A nanobody against an Aeromicrobium ASCH domain-containing protein

The target is an ASCH domain-containing protein from Aeromicrobium: MTFTLRAGDRVMVNGRLRNVTALDAVWAPRVRDRLVELARVRSTTTYGALKEDLGLPHPANGFGRILDLVAEDCRRRQEPRLDALVVTVEHDEVGAGHGEGAAAQREKVYAHWV

The starting nanobody, numbered sequentially along its chain, is: QVQLQESGGGLVQAGGSLRVSCAASGRILSASRVAWFRQAPGKEREFLAAMTYSGRTYYGDSVRGRFTISRDYAKNSVDLQLDGLRPEDTAVYYCAAGFNGFDASDPSHYNYWGQGTQVTVSS

The two are predicted to dock like this:
């Protein structure tokens, strides 16, 4: 297993202190692996699609924590941010693929994994 | 890039069976959904069945109980077993794969489509 964060870790990501729970330690690596699969086909996703694909137990308001952990793992690996593949929809779903530079970040992700 | 190819179509007598397969040049089993649709001349494309990344299955009302979608991990394919075929099942059968959509029955939620395979059911 190659995910760089463990249950009990406390990390600062995007100005937020995140405590890595046991549940996070199970699911963040699975979200990372799914995002790598999507990167290889130059796709994006949403919280809703990830929840359905993987059976995520996290509600929308707790999913941002998982994305922050994936982003920190990418930083530690010196890889582009996989969380940029998670785009938002009209219903206020959590996503890191919004805002300035997100499209450029996605192109870096695709270049790395394709 | 995912390229899809259907196979297994043909001519069959009413009441008979066929198995159609969808193979991909890429990782078809990585798709959020793989689905089968069909289209007869002059009709709208009809949803038949889908399998999700987690293995859940969905079926259109007209084919529930007669068609079965399955994965073949050895062949890297998603197959549709067509049982109890009727003349009205005559159509071109299409495989589709979606990576970021969530509505199994909506054709616009599928990113890649095969060329189709003809199924003809004679009476």
């Amino acid at each position: 297993m190659t995910f760089t964060l463990r249950a009990g870790d406390r990390v600062m990501v995007n100005g937020r202190l995140r405590n890595v729970t046991a549940l996070d330690a199970v699911w963040a690596p699975r979200v990372r692996d799914r995002l790598v699969e999507l990167a290889r086909v130059r796709s994006t996703t949403t919280y809703g699609a990830l929840k359905e694909d993987l059976g995520l137990p996290h509600p929308a308001n707790g999913f941002g924590r998982i994305l922050d952990l994936v982003a920190e793992d990418c930083r530690r690996r010196q890889e582009p941010r996989l969380d940029a593949l998670v785009v938002t929809v009209e219903h206020d779903e959590v996503g890191a693929g919004h805002g300035e530079g997100a499209a450029a970040q996605r192109e870096k992700v695709y270049a790395h994994w394709v | 890039q995912v390229q899809l190819q259907e196979s297994g179509g043909g001519l069959v007598q009413a009441g008979g069976s066929l198995r159609v397969s969808c193979a991909a040049s890429g990782r078809i089993l990585s798709a959020s959904r793989v689905a089968w649709f069909r289209q007869a001349p002059g009709k709208e494309r009809e949803f038949l069945a889908a399998m999700t990344y987690s293995g859940r299955t969905y079926y259109g009302d007209s084919v529930r109980g007669r068609f079965t979608i399955s994965r073949d991990y050895a062949k890297n394919s998603v197959d549709l077993q067509l049982d109890g075929l009727r003349p009205e099942d005559t159509a071109v059968y299409y495989c589709a794969a979606g990576f970021n959509g969530f509505d199994a029955s909506d054709p616009s939620h599928y990113n890649y489509w095969g060329q189709g395979t003809q199924v003809t059911v004679s009476s």

Every structure and binding outcome here comes from prediction, with no measurement behind it.

Round 1 makes the nanobody mutation F99→W in CDR3, where phenylalanine packs against target L38, V41 and S43. Computed binding goes down, and the starting design remains the template. The variant has no reliable pose, perhaps because the larger ring fits poorly in this version of the interface.

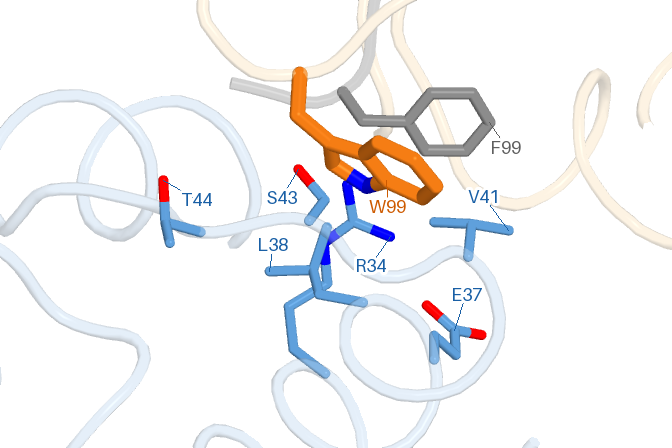
F99→W is overlaid on the template's pose near target L38, V41 and S43, with the old side chain gray, the new one orange and target residues blue. Each close-up shows one of several predicted models, with close polar atoms joined by dashes; the text counts only contacts that most of the models share.

Round 2 tries N100→R at a CDR3 position that only grazes target S43, T44, T45 and A49. The variant ranks lower and cannot be placed with confidence. These small, uncharged neighbors may offer little to a long cation.

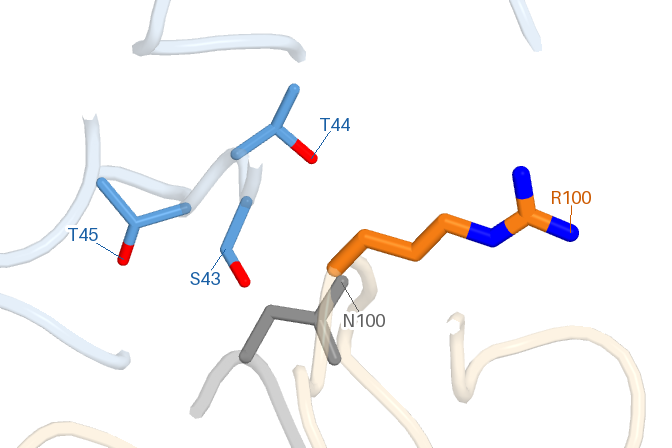
N100→R is shown beside target S43, T44 and T45.

In round 3, R27→D reverses a CDR1 charge lying close to the like-charged target R40. The modelled interface deteriorates, leaving the pose uncertain. An acid might seem a natural partner for R40, but charge reversal alone does not help.

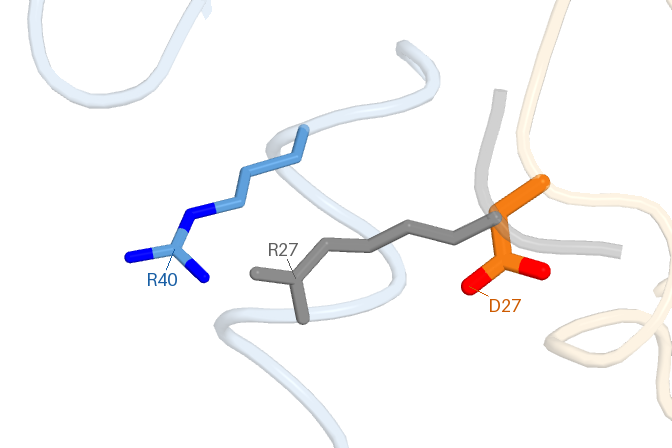
R27→D is shown with target R40.

Round 4 combines Y53→N + N100→H. The CDR2 tyrosine packs on target R34, E37 and D53 and hydrogen-bonds to E37, while N100 makes only glancing contact. The calculation disfavors the pair and finds no dependable pose. Losing the ring's packing is a plausible cause, though the two effects cannot be separated.

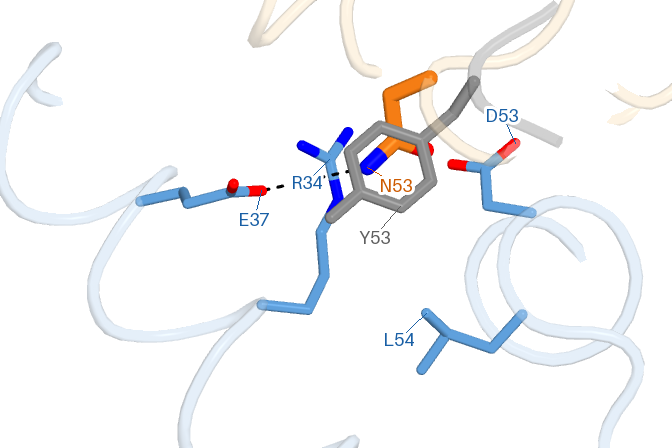
Y53→N is shown among target R34, E37, D53 and L54.

Round 5 introduces G98→N at a CDR3 position without steady target contact. Computed binding goes up, and this variant becomes the template. N98 makes no steady contact either, but nanobody R27 now packs on target R40, and nanobody R33 adds a salt bridge to target D53. The effect appears indirect: replacing a flexible glycine may restrain the loop and adjust how its neighbors sit.

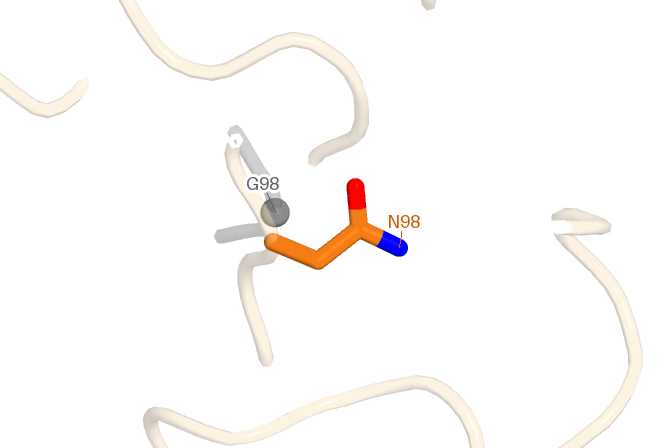
G98→N is shown, with no target residue near enough to draw.

Round 6 tests S54→Y + G101→N + Y112→L. In CDR2, S54 brushes target E52 and D53; in CDR3, G101 brushes target A49 and Y112 target V41. The design ranks far lower, with no trustworthy pose. Enlarging two small residues could crowd the interface, but no single mutation can be blamed.

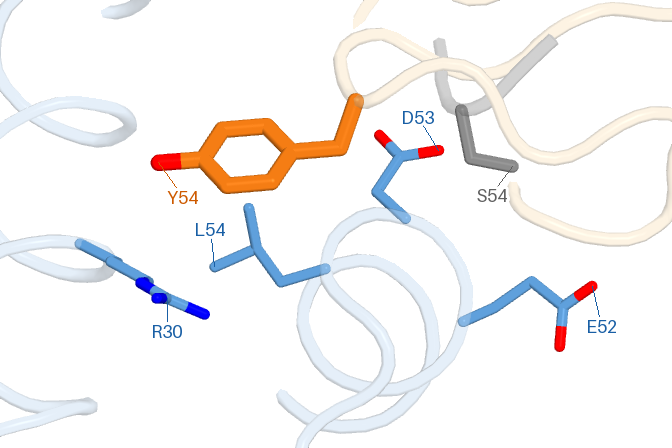
S54→Y is shown near target R30, E52, D53 and L54.

Round 7 applies N100→L to the asparagine that skims the target's S43–T45 loop and A49. The modelled interface deteriorates sharply, and placement becomes unreliable. Leucine resembles asparagine in size but cannot hydrogen-bond through its side chain, which may matter beside this hydroxyl-rich loop.

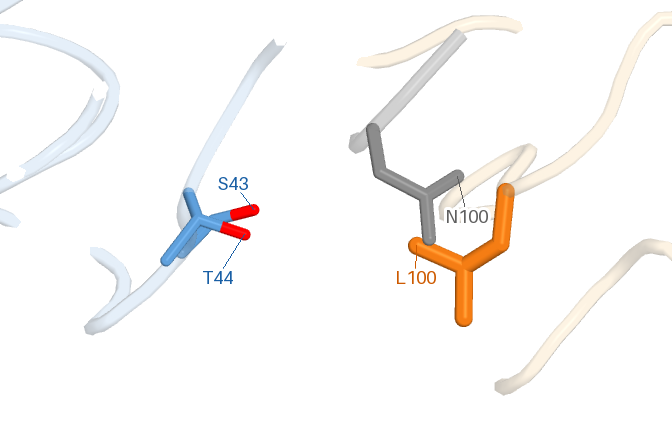
N100→L is overlaid on the template's pose by target S43 and T44.

Round 8 makes N98→G + H109→R + Y110→W, at three CDR3 positions lacking steady target contact. Computed binding falls steeply, and no clear pose emerges. Undoing the round 5 mutation probably contributes, although direct contacts do not explain the loss.

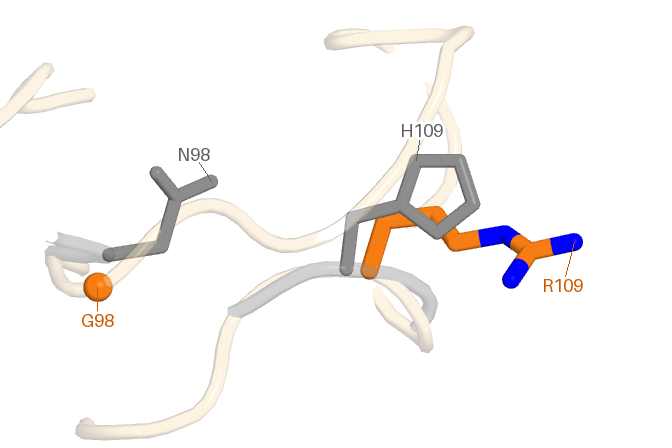
H109→R and N98→G are overlaid on the template's pose, with no target residue in drawing range.

Round 9 tries N100→F, again replacing light contact with the target's S43–T45 loop and A49. This variant ranks lower. F100 does pack on target T44, so an added contact need not mean a better design. With arginine and leucine also disfavored, the position seems to suit a compact, neutral, polar residue.

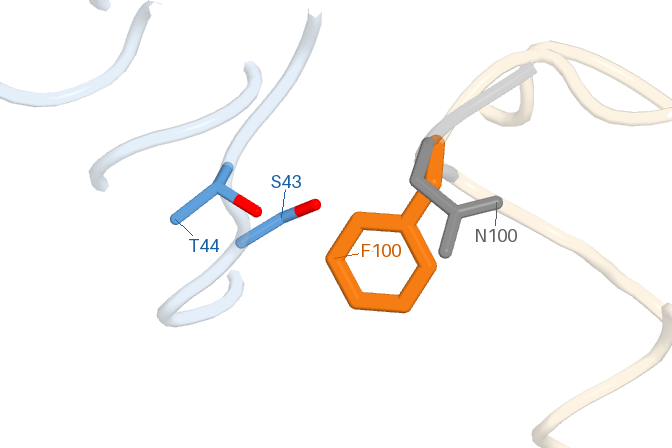
N100→F is shown next to target S43 and T44.

Round 10 pairs R27→Y + H109→S. R27 packs on target R40 and V41 despite the like charge of R40, and H109 has no steady partner. The calculation strongly disfavors the pair and cannot settle on a pose. A rigid ring may fit worse than a flexible chain at position 27, though S109 could also be responsible.

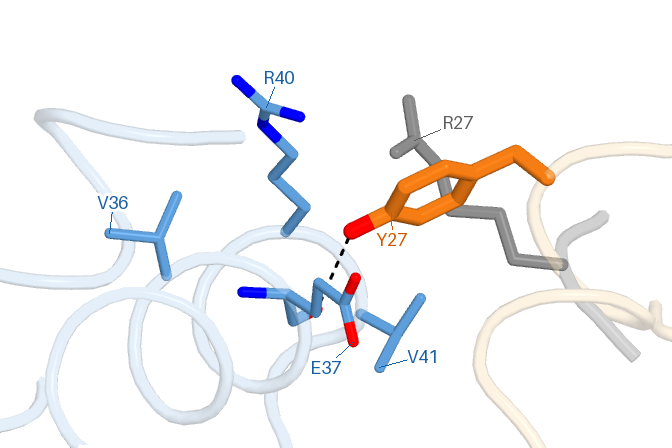
R27→Y is shown near target V36, E37, R40 and V41.

In round 11, A31→L enlarges a CDR1 residue that just reaches target R34. Computed binding goes down a long way, and the pose is uncertain. As the mutation stands alone, it suggests little room for a branched side chain, either against the target helix or within the loop.

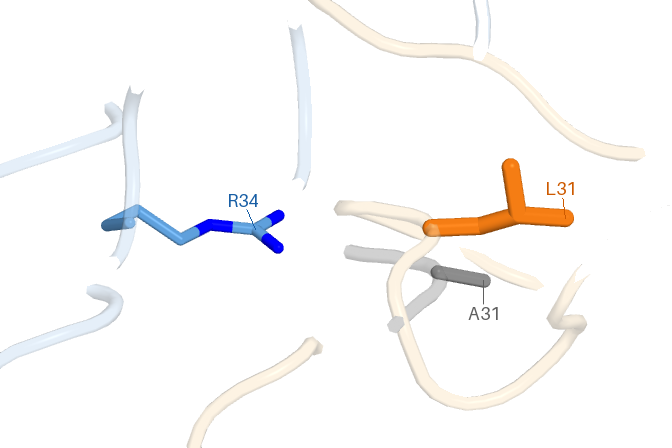
A31→L is shown beside target R34.

Round 12 combines A31→E + Y53→K + Y58→K. A31 grazes target R34, Y53 packs on target R34 and D53 and hydrogen-bonds to E37, and Y58 in CDR2 has no steady contact in this template. The variant ranks much lower and lacks a credible pose. Although the new charges look complementary to the target's, they may not make up for a lost ring and a crowded position 31.

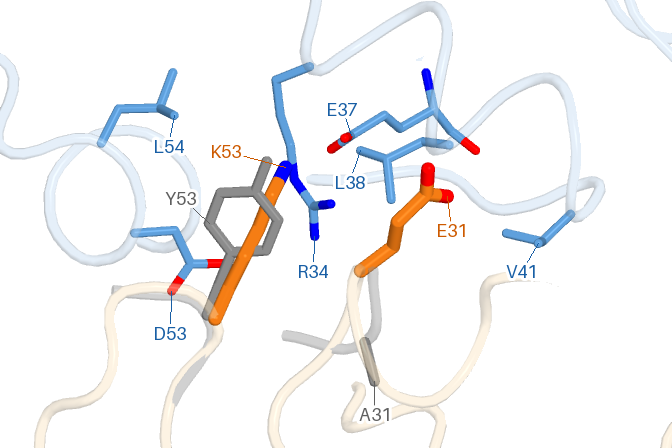
Y53→K and A31→E are overlaid on the template's pose near target R34, E37 and D53.

Round 13 tests R33→G + G101→E. R33 in CDR1 forms salt bridges with target E52 and D53, while G101 lies lightly against target A49. The modelled interface deteriorates badly, with no secure placement. Removing a cation and adding an anion near an acidic patch is likely unfavorable on both counts.

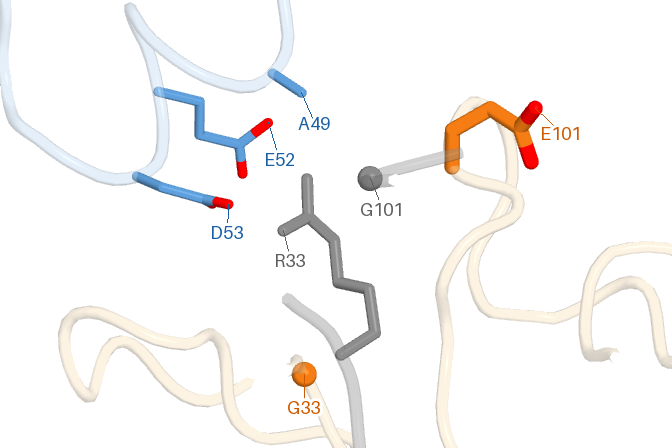
G101→E and R33→G are overlaid on the template's pose by target A49, E52 and D53.

Round 14 changes a stretch of CDR1 with A31→I + S32→A + R33→A. The old residues respectively graze target R34, hydrogen-bond to target D53, and form salt bridges with target E52 and D53. Computed binding drops greatly, and the pose is unresolved. The loop has lost both side chains that engage the acids, and added bulk at 31 may compound the cost.

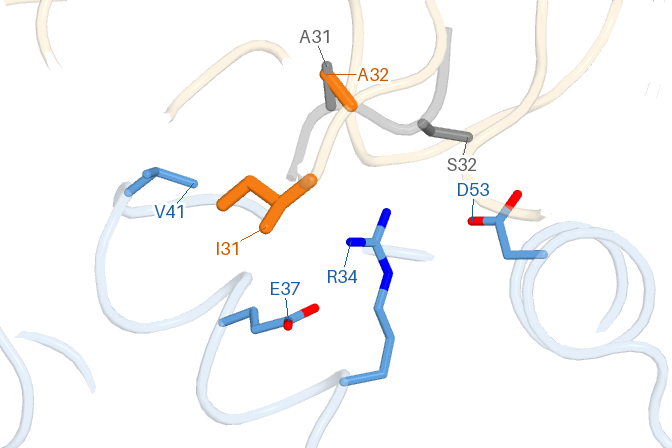
A31→I and S32→A are shown with target R34, E37, V41 and D53.

Round 15 makes S30→T + F99→W + S105→V. S30 in CDR1 has a backbone hydrogen bond to target R34, F99 packs on target L38 and V41, and S105 in CDR3 has no steady contact. The modelled interface improves, and all three mutations enter the template. T30 keeps the hydrogen bond and adds packing on target E37, plausibly through its extra methyl group. W99 covers the same hydrophobic pair, and V105 has no steady partner. Tryptophan was disfavored in round 1, so its effect may depend on N98 or on the accompanying mutations; none can be credited individually.

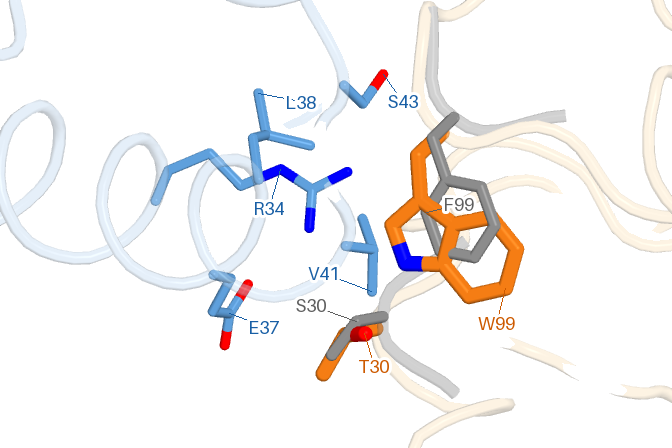
F99→W and S30→T are shown against target R34, E37, L38, V41 and S43.

Round 16 tries R27→Y + R56→I. R27 packs on target R40, while R56 in CDR2 has no steady contact in this template. The pair is heavily disfavored by the calculation, and no firm pose results. Tyrosine at 27 has now appeared in two much poorer variants, which casts suspicion on it without isolating it.

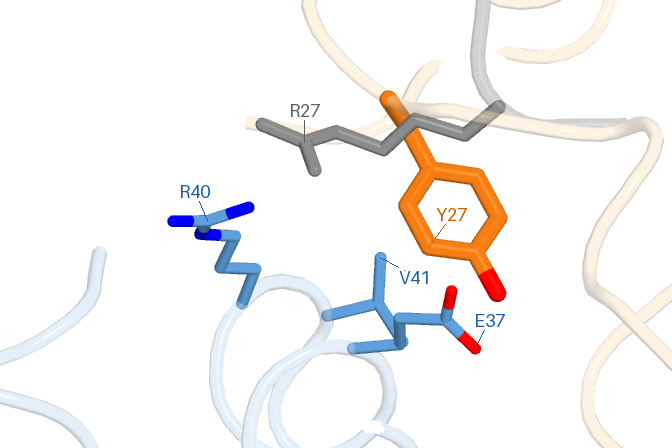
R27→Y is shown near target E37, R40 and V41.

Round 17 combines Y53→S + R56→Y + Y112→R. Y53 packs on target R34 and D53 and hydrogen-bonds to E37, R56 lacks a steady partner, and Y112 skims target V41. The design ranks far lower and cannot be positioned reliably. Serine is probably too small to replace the tyrosine's contacts, though the other mutations may share the blame.

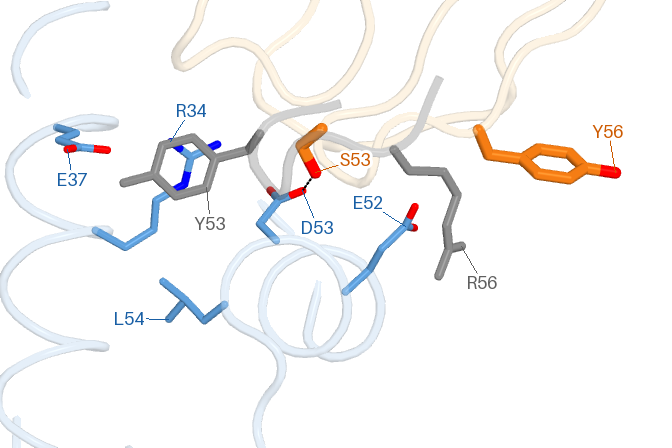
Y53→S and R56→Y are shown with target R34, E37, E52, D53 and L54.

Round 18 pairs R27→N + S32→R. R27 rests against the like-charged target R40, and S32 hydrogen-bonds to target D53. Computed binding goes up, and both mutations are kept. N27 has no steady contact, while R32 packs on target A49 and D53 and forms salt bridges with E52 and D53. Nanobody R33 gives up its bridge to D53 but keeps the one to E52. Moving positive charge away from R40 and toward the acids is a likely explanation, although neither mutation is tested alone.

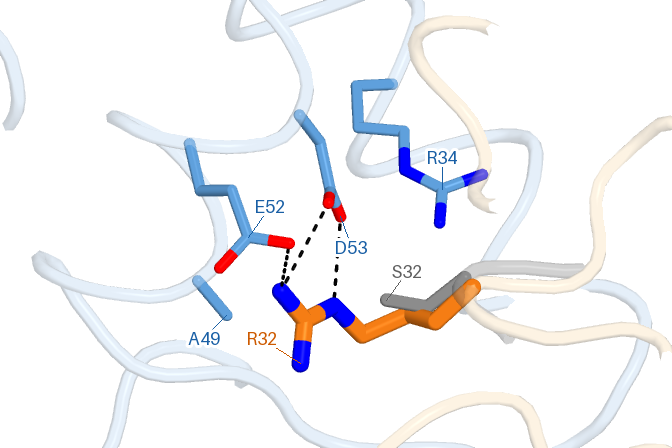
S32→R is shown among target R34, A49, E52 and D53.

The best design carries R27→N + S30→T + S32→R + G98→N + F99→W + S105→V. It ranks far higher than the start, and its interface is predicted with confidence. Its sequence is: QVQLQESGGGLVQAGGSLRVSCAASGNILTARRVAWFRQAPGKEREFLAAMTYSGRTYYGDSVRGRFTISRDYAKNSVDLQLDGLRPEDTAVYYCAANWNGFDAVDPSHYNYWGQGTQVTVSS

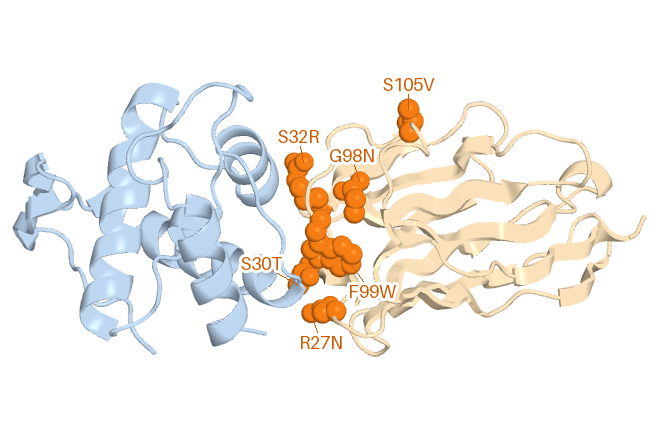
The whole complex is shown with the target pale blue, the nanobody pale orange and side chains that differ from the start as orange spheres.

The predictions favor a binder that matches the acidic and hydrophobic parts of this largely helical site. Target E52 and D53 are best met by cations, here nanobody R32 and R33. Target L38 and V41 take an aromatic ring at binder position 99, with tryptophan favored only in the later context. Framework V2 also packs on target V41, and CDR3 F102 on target A49. Around target R34 and E37, the favored arrangement combines packing with hydrogen bonds, through tyrosine at binder position 53 and threonine at 30.

In supporting positions, the calculation prefers a small residue at 31 and asparagine at 98 and 100, and accepts neutral asparagine at 27 alongside R32. It disfavors bulk at 31, greasy or long charged side chains at 100, and aspartate at 27. On the weaker evidence of combined mutations, it also argues against tyrosine at 27, enlarging G101, and giving up Y53 or R33.